Engineer: The target is a DUF4440 domain-containing protein from Lactobacillaceae.

Target sequence: MRTATASEQAAILVCRQQIQALIDQDFDKLDQLIAPDAVFEHITGVTQTRDDWLRQIKLGRMQYFNSREEGIDVTVDGSTAVVISHDQLTARIYGMRQTWALATTTILAWRQDAWVIIKTKSRLY

Starting minibinder: MRKMTKEEIIKEAKRQIKIYEEMLAESEKYPENSVKSVRETIEDLKKNLKTGDYDLLEFMTRRNI

Computed backbone of the complex, before any changes:
Amino acid sequence: MRTATASEQAAILVCRQQIQALIDQDFDKLDQLIAPDAVFEHITGVTQTRDDWLRQIKLGRMQYFNSREEGIDVTVDGSTAVVISHDQLTARIYGMRQTWALATTTILAWRQDAWVIIKTKSRLY
Amino acid sequence: MRKMTKEEIIKEAKRQIKIYEEMLAESEKYPENSVKSVRETIEDLKKNLKTGDYDLLEFMTRRNI
């Protein structure tokens, strides 16, 4: 494996930290990692805003238990990073405990000396 | 996010059921746990359409996973 740059390593770290913060319900960390205007596209094509997504977790409608990372790749181009991860995510969606194999493309922007998540798009793999 | 009308919720739920059913048509592509999750989601959406639980349907059709 080619040695990742510091910028590539930092973008990957933000994506991994987001997953752990979801599991830990660390909303302060999630607010830090995710841009306020970020949008999240579900495998059905529906988009959700950051604030609505976090509100649904706070209301107990969603809970994240663990994610098993099967692969992660990064491309950095100036102030934009694209991370593609393959994870088996276990979550409770309202009353259904489910595991999903998700290929997620995460777009990050370099803002105020940090990578922040501005968009995700997921598909089943 | 703007609250959906009943008609928008029904249309979106039916659209999502179709997408999930297309995934099941190719079920050999996916791990068994993902196939199970898709089946459960379809069943839940169909159940809520039948009972008319539109608040739950709005949540289920707008969520990030």

All structures and binding effects here are computed predictions, not measurements.

Predict how the binder mutation S34N affects complex formation.

Analyst: Complex formation is predicted to be favoured, so this becomes the reference. In helix 2, serine hydrogen-bonds to the target's A101 backbone and touches L124. Asparagine keeps both, packs against A101 and also bonds to the Y125 backbone, so its amide probably helps by bridging two target segments.

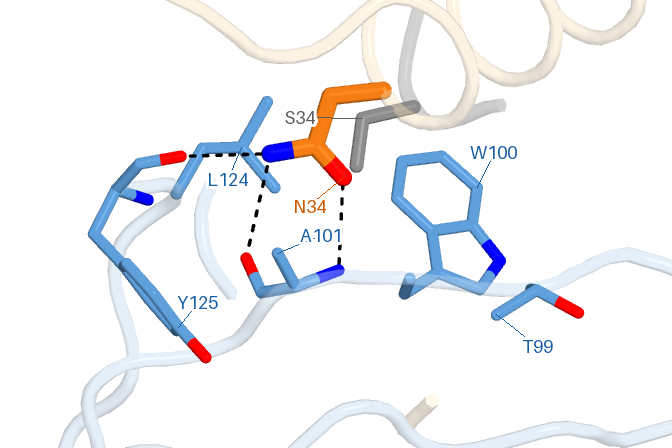
S34N near target A101, L124 and Y125, with the old side chain gray, the new orange and target residues blue. Throughout, dashed lines are the polar contacts of just the one model drawn; the text counts only contacts that most of the models share.

Engineer: Are P31K, T41S and I65V likely to hurt the interaction?

Analyst: No, they should help, and all three join the reference. Loop residue 31 goes from grazing target A101 and Y125 to packing against both, with a backbone bond to Y125 that losing proline's constraints may permit. S41 gains a bond to target Q98. Terminal V65 stays against target I43, W100 and L102, adding I93 and a backbone bond to I43. No single mutation can take the credit.

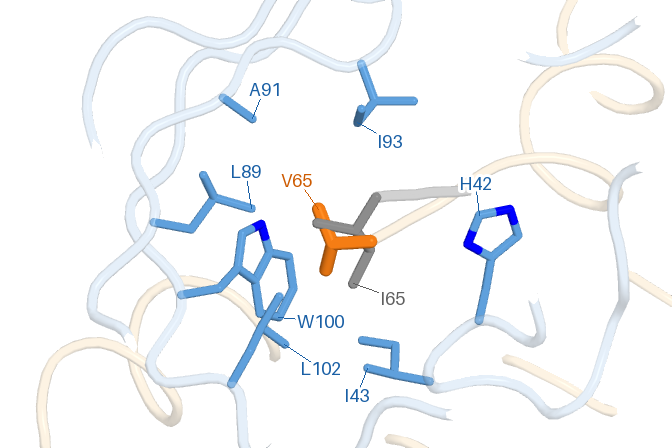
I65V among target I43, I93, W100 and L102.

Engineer: I need a binder at least as good as the reference. Does N33Q, S37N and R63Y together clear that bar?

Analyst: Yes, it is predicted to match the reference, which stays. Q33 loses bonds to target Q88 and T99, while N37 still bonds to Q98 and T99. Y63 trades a salt bridge with target D52 for hydrogen bonds to D52 and Q56. Gains and losses may cancel.

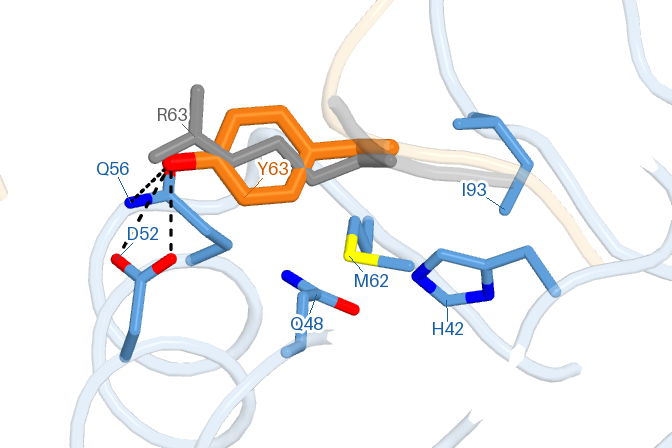
R63Y beside target Q48, D52 and Q56.

Engineer: Predict the effect of N64M on complex formation.

Analyst: It is predicted to be disfavoured. In the binder's tail, methionine leaves target H42 and I43 for F40, W53 and M62, and binder R63 loses its salt bridge. Reaching that hydrophobic patch may pull the tail out of position.

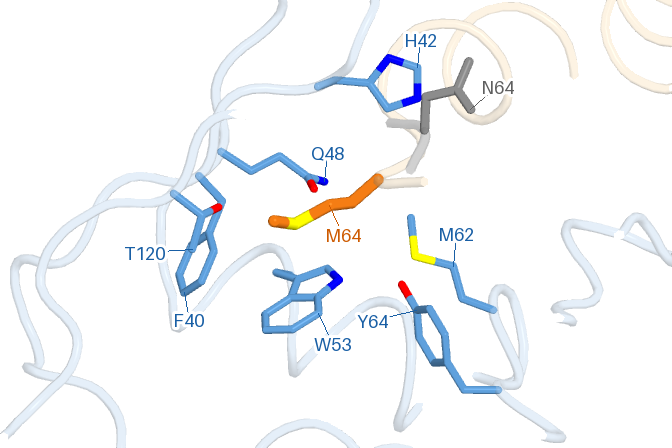
N64M near target F40, H42, W53 and M62.

Engineer: Would Y20R, N33Q and F59Q hurt?

Analyst: Yes, likely badly, and no reliable complex emerges. In the reference, Y20 rests on target T44, and F59 in helix 3 covers target Q56, R61, I93 and Y94. N33Q appears in an earlier tolerated combination, so I suspect the lost aromatic rings.

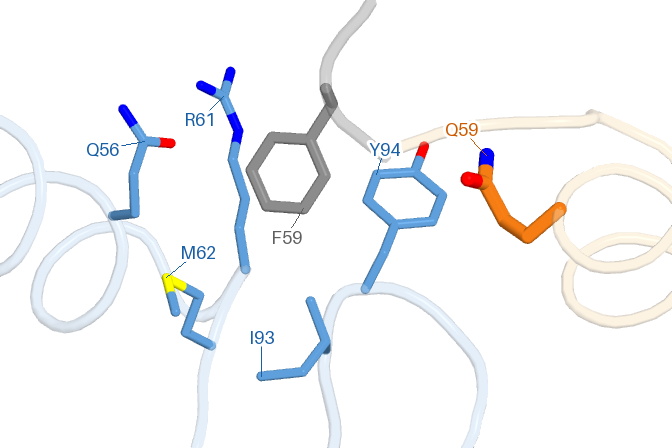
F59Q with target R61, I93 and Y94.

Engineer: Does Y30V at least equal the reference?

Analyst: No, it is predicted to fall far short, with no dependable binding arrangement. This loop tyrosine lies against target L124 and Y125, and valine is probably too short to replace its ring.

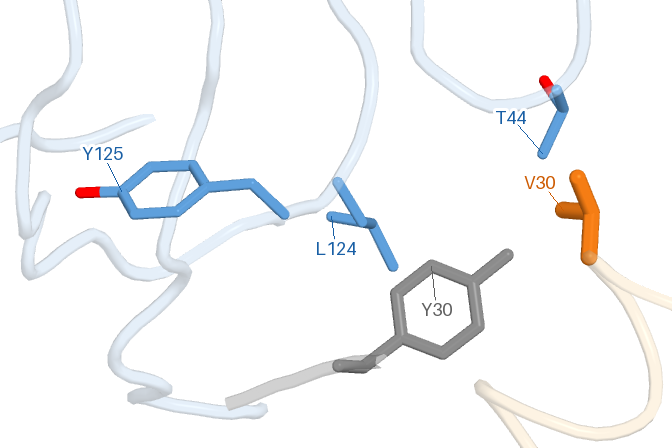
Y30V beside target L124 and Y125.

Engineer: What is the prediction for V65A?

Analyst: Complex formation should be essentially unaffected, and the reference keeps valine. Alanine loses target I93 and L102 but retains I43, W100 and the backbone bond, which apparently suffices.

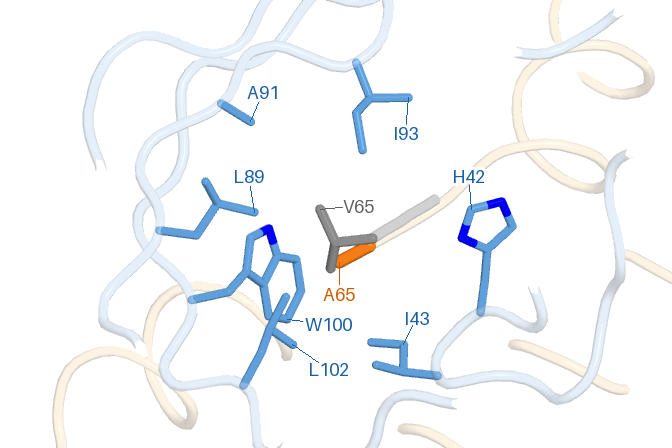
V65A among target I43, I93, W100 and L102.

Engineer: Are N34S, R63H and V65I likely to weaken binding?

Analyst: Yes, they are expected to. S34 keeps both bonds to the target backbone but loses its packing. H63 replaces the salt bridge to target D52 with a hydrogen bond, and I65 shifts its backbone bond from target I43 to H42. Any of these could contribute.

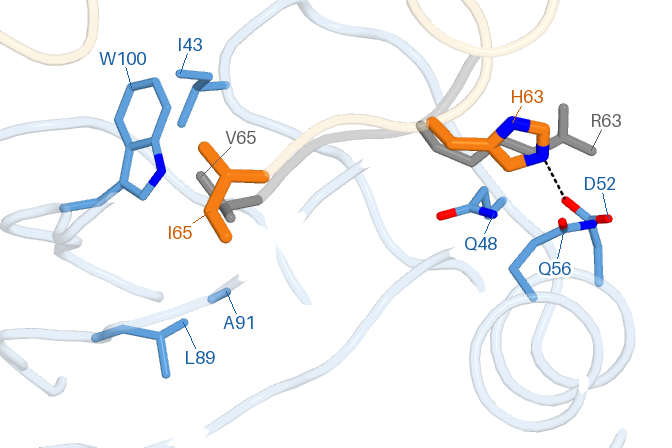
V65I and R63H near target I43, D52 and W100.

Engineer: Does a variant with R15E, N33V and R63Y meet the bar?

Analyst: No, it is predicted to miss by a wide margin and cannot be placed reliably. In the reference, R15 bonds to the target's T44 backbone, and N33 to target Q88 and T99. Neither glutamate nor valine offers a side-chain donor, which may matter, though this round separates none of the three mutations.

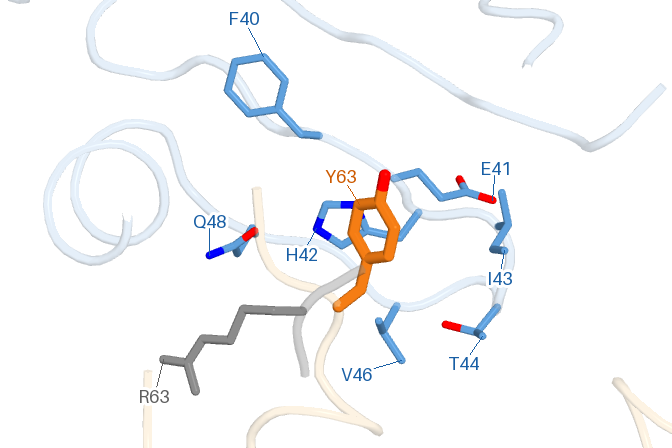
R63Y with target H42, V46 and Q48.

Engineer: Predict complex formation with S37E, S41K and R63G.

Analyst: It is predicted to be strongly disfavoured. E37 lets go of the target's Q98–W100 strand, K41 bonds to target Y94 instead of Q98, and binder N33 loses its bonds too. Long, charged side chains may keep helix 2 from sitting close. Glycine also removes the salt bridge to target D52.

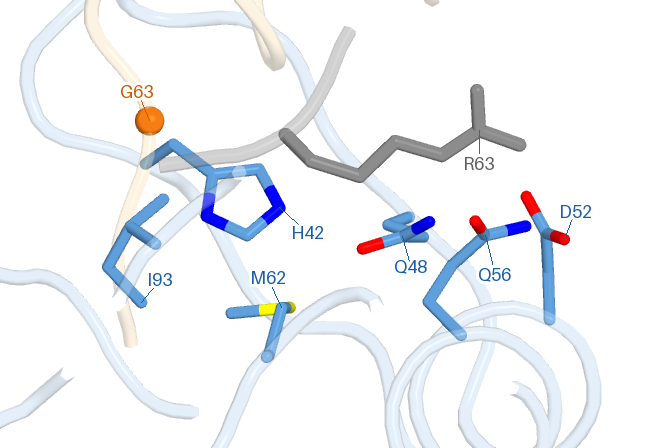
R63G near target Q48, D52 and I93.

Engineer: Is N34I likely to hurt?

Analyst: Yes, probably severely, leaving no credible complex. Isoleucine's branched, nonpolar side chain cannot reproduce asparagine's bonds to target A101 and Y125, and may bury their backbone groups without partners.

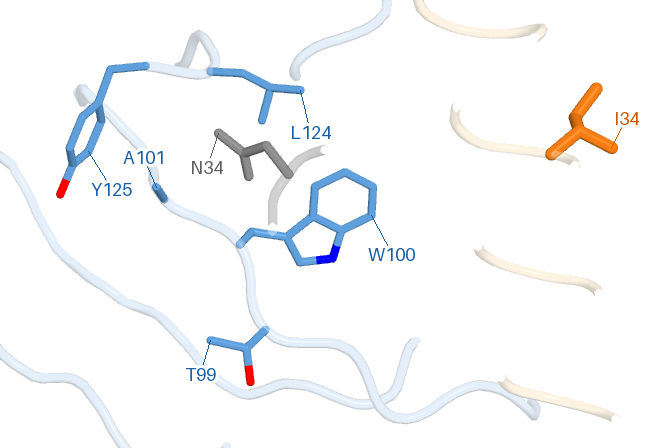
N34I beside target A101, L124 and Y125.

Engineer: Do K31P, D44L and N64L together hold up against the reference?

Analyst: No, predicted binding is far poorer. Proline loses the backbone bond to target Y125. L44 touches target M96 just as aspartate does, while L64 swaps target I43 for W53. Binder S37 and S41 each lose a bond, suggesting a wider disturbance.

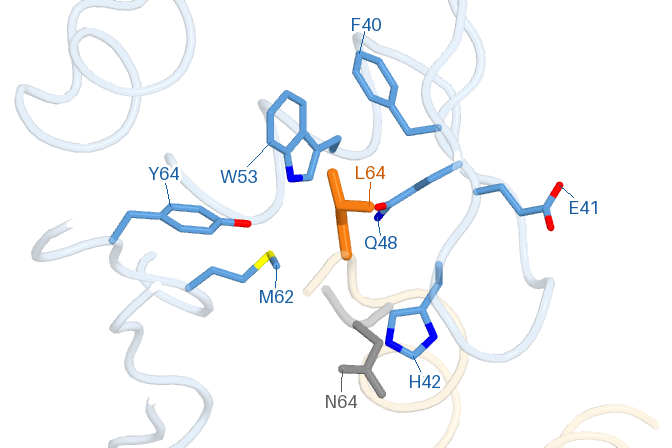
N64L near target H42 and W53.

Engineer: How should N34Q affect complex formation?

Analyst: It should be strongly disfavoured, with no trustworthy placement. Glutamine keeps the amide but adds a carbon, so bridging target A101 and Y125 seems to depend on length as well as polarity.

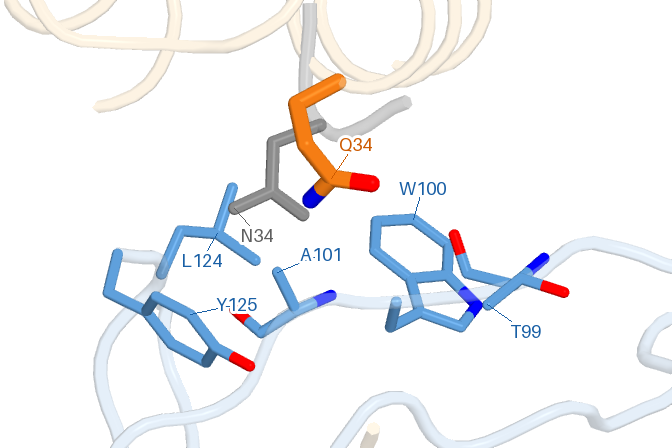
N34Q beside target A101, L124 and Y125.

Engineer: Would Y20V, Y30W and R63N harm the interaction?

Analyst: Yes, a large loss is predicted, and the bound geometry is uncertain. The tyrosines normally meet target T44, L124 and Y125, and R63 pairs with target D52. Altered shapes or the lost charge could be responsible.

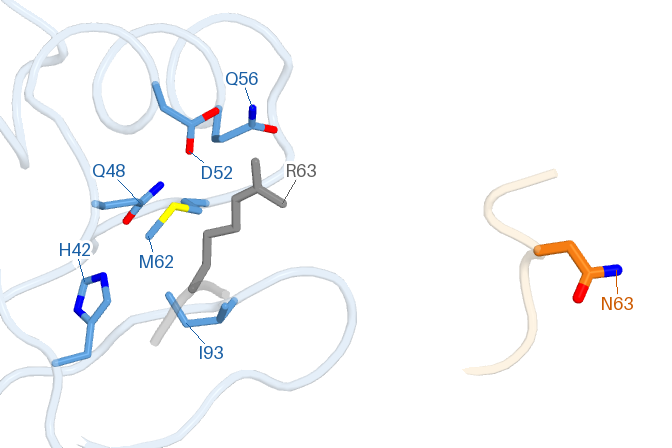
R63N with target Q48, D52 and Q56.

Engineer: Does combining E12D, R15D and Q16D clear the bar?

Analyst: Yes, it should roughly match the reference, without replacing it. These helix 1 positions lose nearly all contact with target T44 and V46, so they appear dispensable. A new bond from binder N64 to target T44 may compensate.

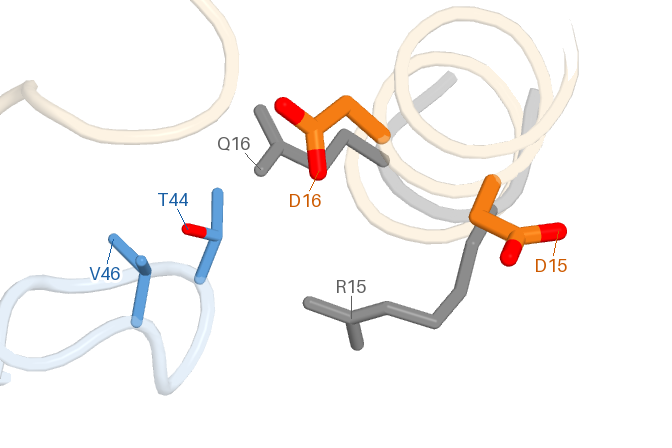
Q16D and R15D near target T44 and V46.

Engineer: Predict the outcome of Q16R, N34I and N64G.

Analyst: Complex formation is predicted to be heavily disfavoured, with no convincing fit. N34I alone does similar damage, so any cost of disturbing Q16's contact with target T44, or N64's with target H42 and I43, stays hidden.

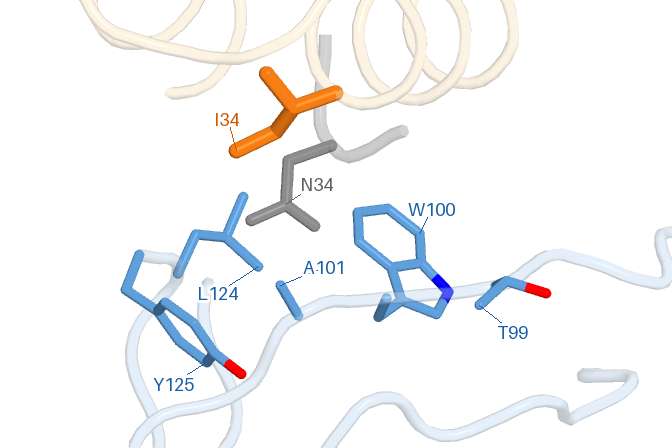
N34I with target W100, A101 and Y125.

Engineer: Are V38I, F59W and V65D likely to hurt?

Analyst: Yes, they likely do. I38 packs more closely against target W100 and L124, but W59 loses target Q56 and I93, D65 makes no lasting contact, and binder R63 loses its salt bridge. Aspartate's charge probably suits valine's hydrophobic pocket poorly.

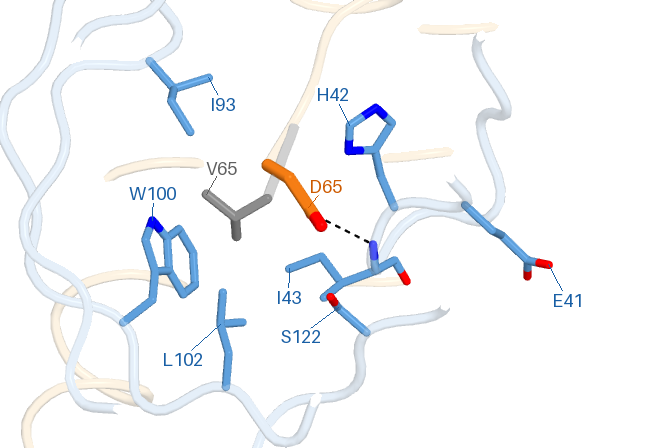
V65D near target I43, I93, W100 and L102.

Engineer: Is Y20S at least as good as the reference?

Analyst: No, it is expected to be far worse, with no well-defined complex. Tyrosine's contact with target T44 hardly explains so large a loss. Its ring might also brace the binder's own fold.

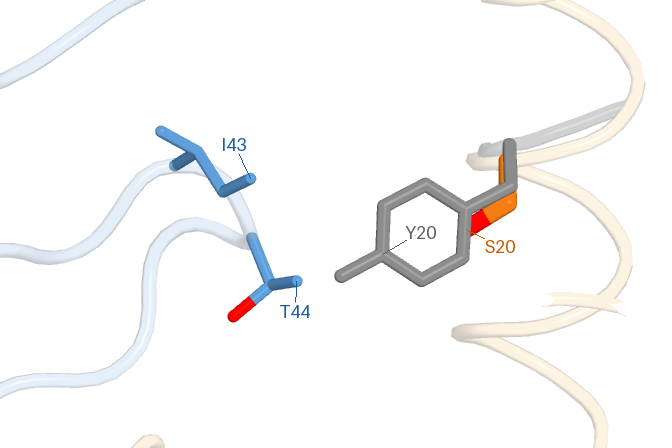
Y20S beside target I43 and T44.

Engineer: Which design is best overall?

Analyst: The one carrying P31K, S34N, T41S and I65V. Its interface is modelled with confidence, and it is predicted to bind better than the start.

Final sequence: MRKMTKEEIIKEAKRQIKIYEEMLAESEKYKENNVKSVRESIEDLKKNLKTGDYDLLEFMTRRNV

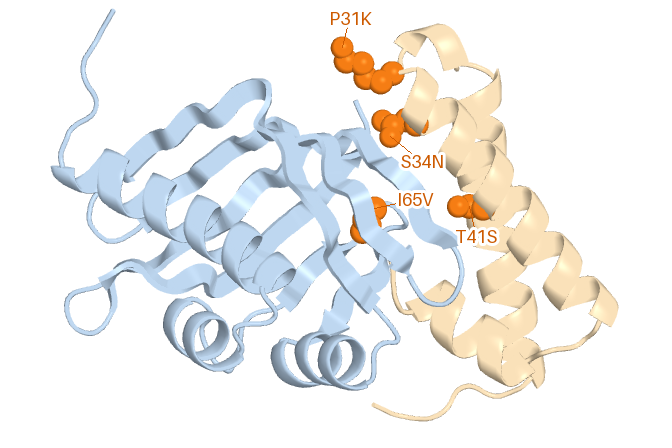
The final complex, with the target pale blue, the binder pale orange and side chains changed from the start as orange spheres.

Engineer: What does this target want from a binder?

Analyst: The predictions favour compact polar residues on helix 2, facing the target's Q98–A101 strand. Asparagine at binder position 34 is the clearest preference: serine is poorer, and isoleucine and glutamine far poorer. N33, S37, S41 and the loop's K31 add hydrogen bonds, though their evidence comes only from combined mutations.

They also favour tyrosines at binder positions 20 and 30, and probably F59 against target I93 and Y94. The tail appears to need a partner for target D52 at 63, asparagine rather than methionine at 64, and a small nonpolar residue, valine or alanine, at 65. Binder positions 12, 15 and 16 look more forgiving. Avoid shrinking either tyrosine and, more tentatively, putting charges at 37, 41 or 65.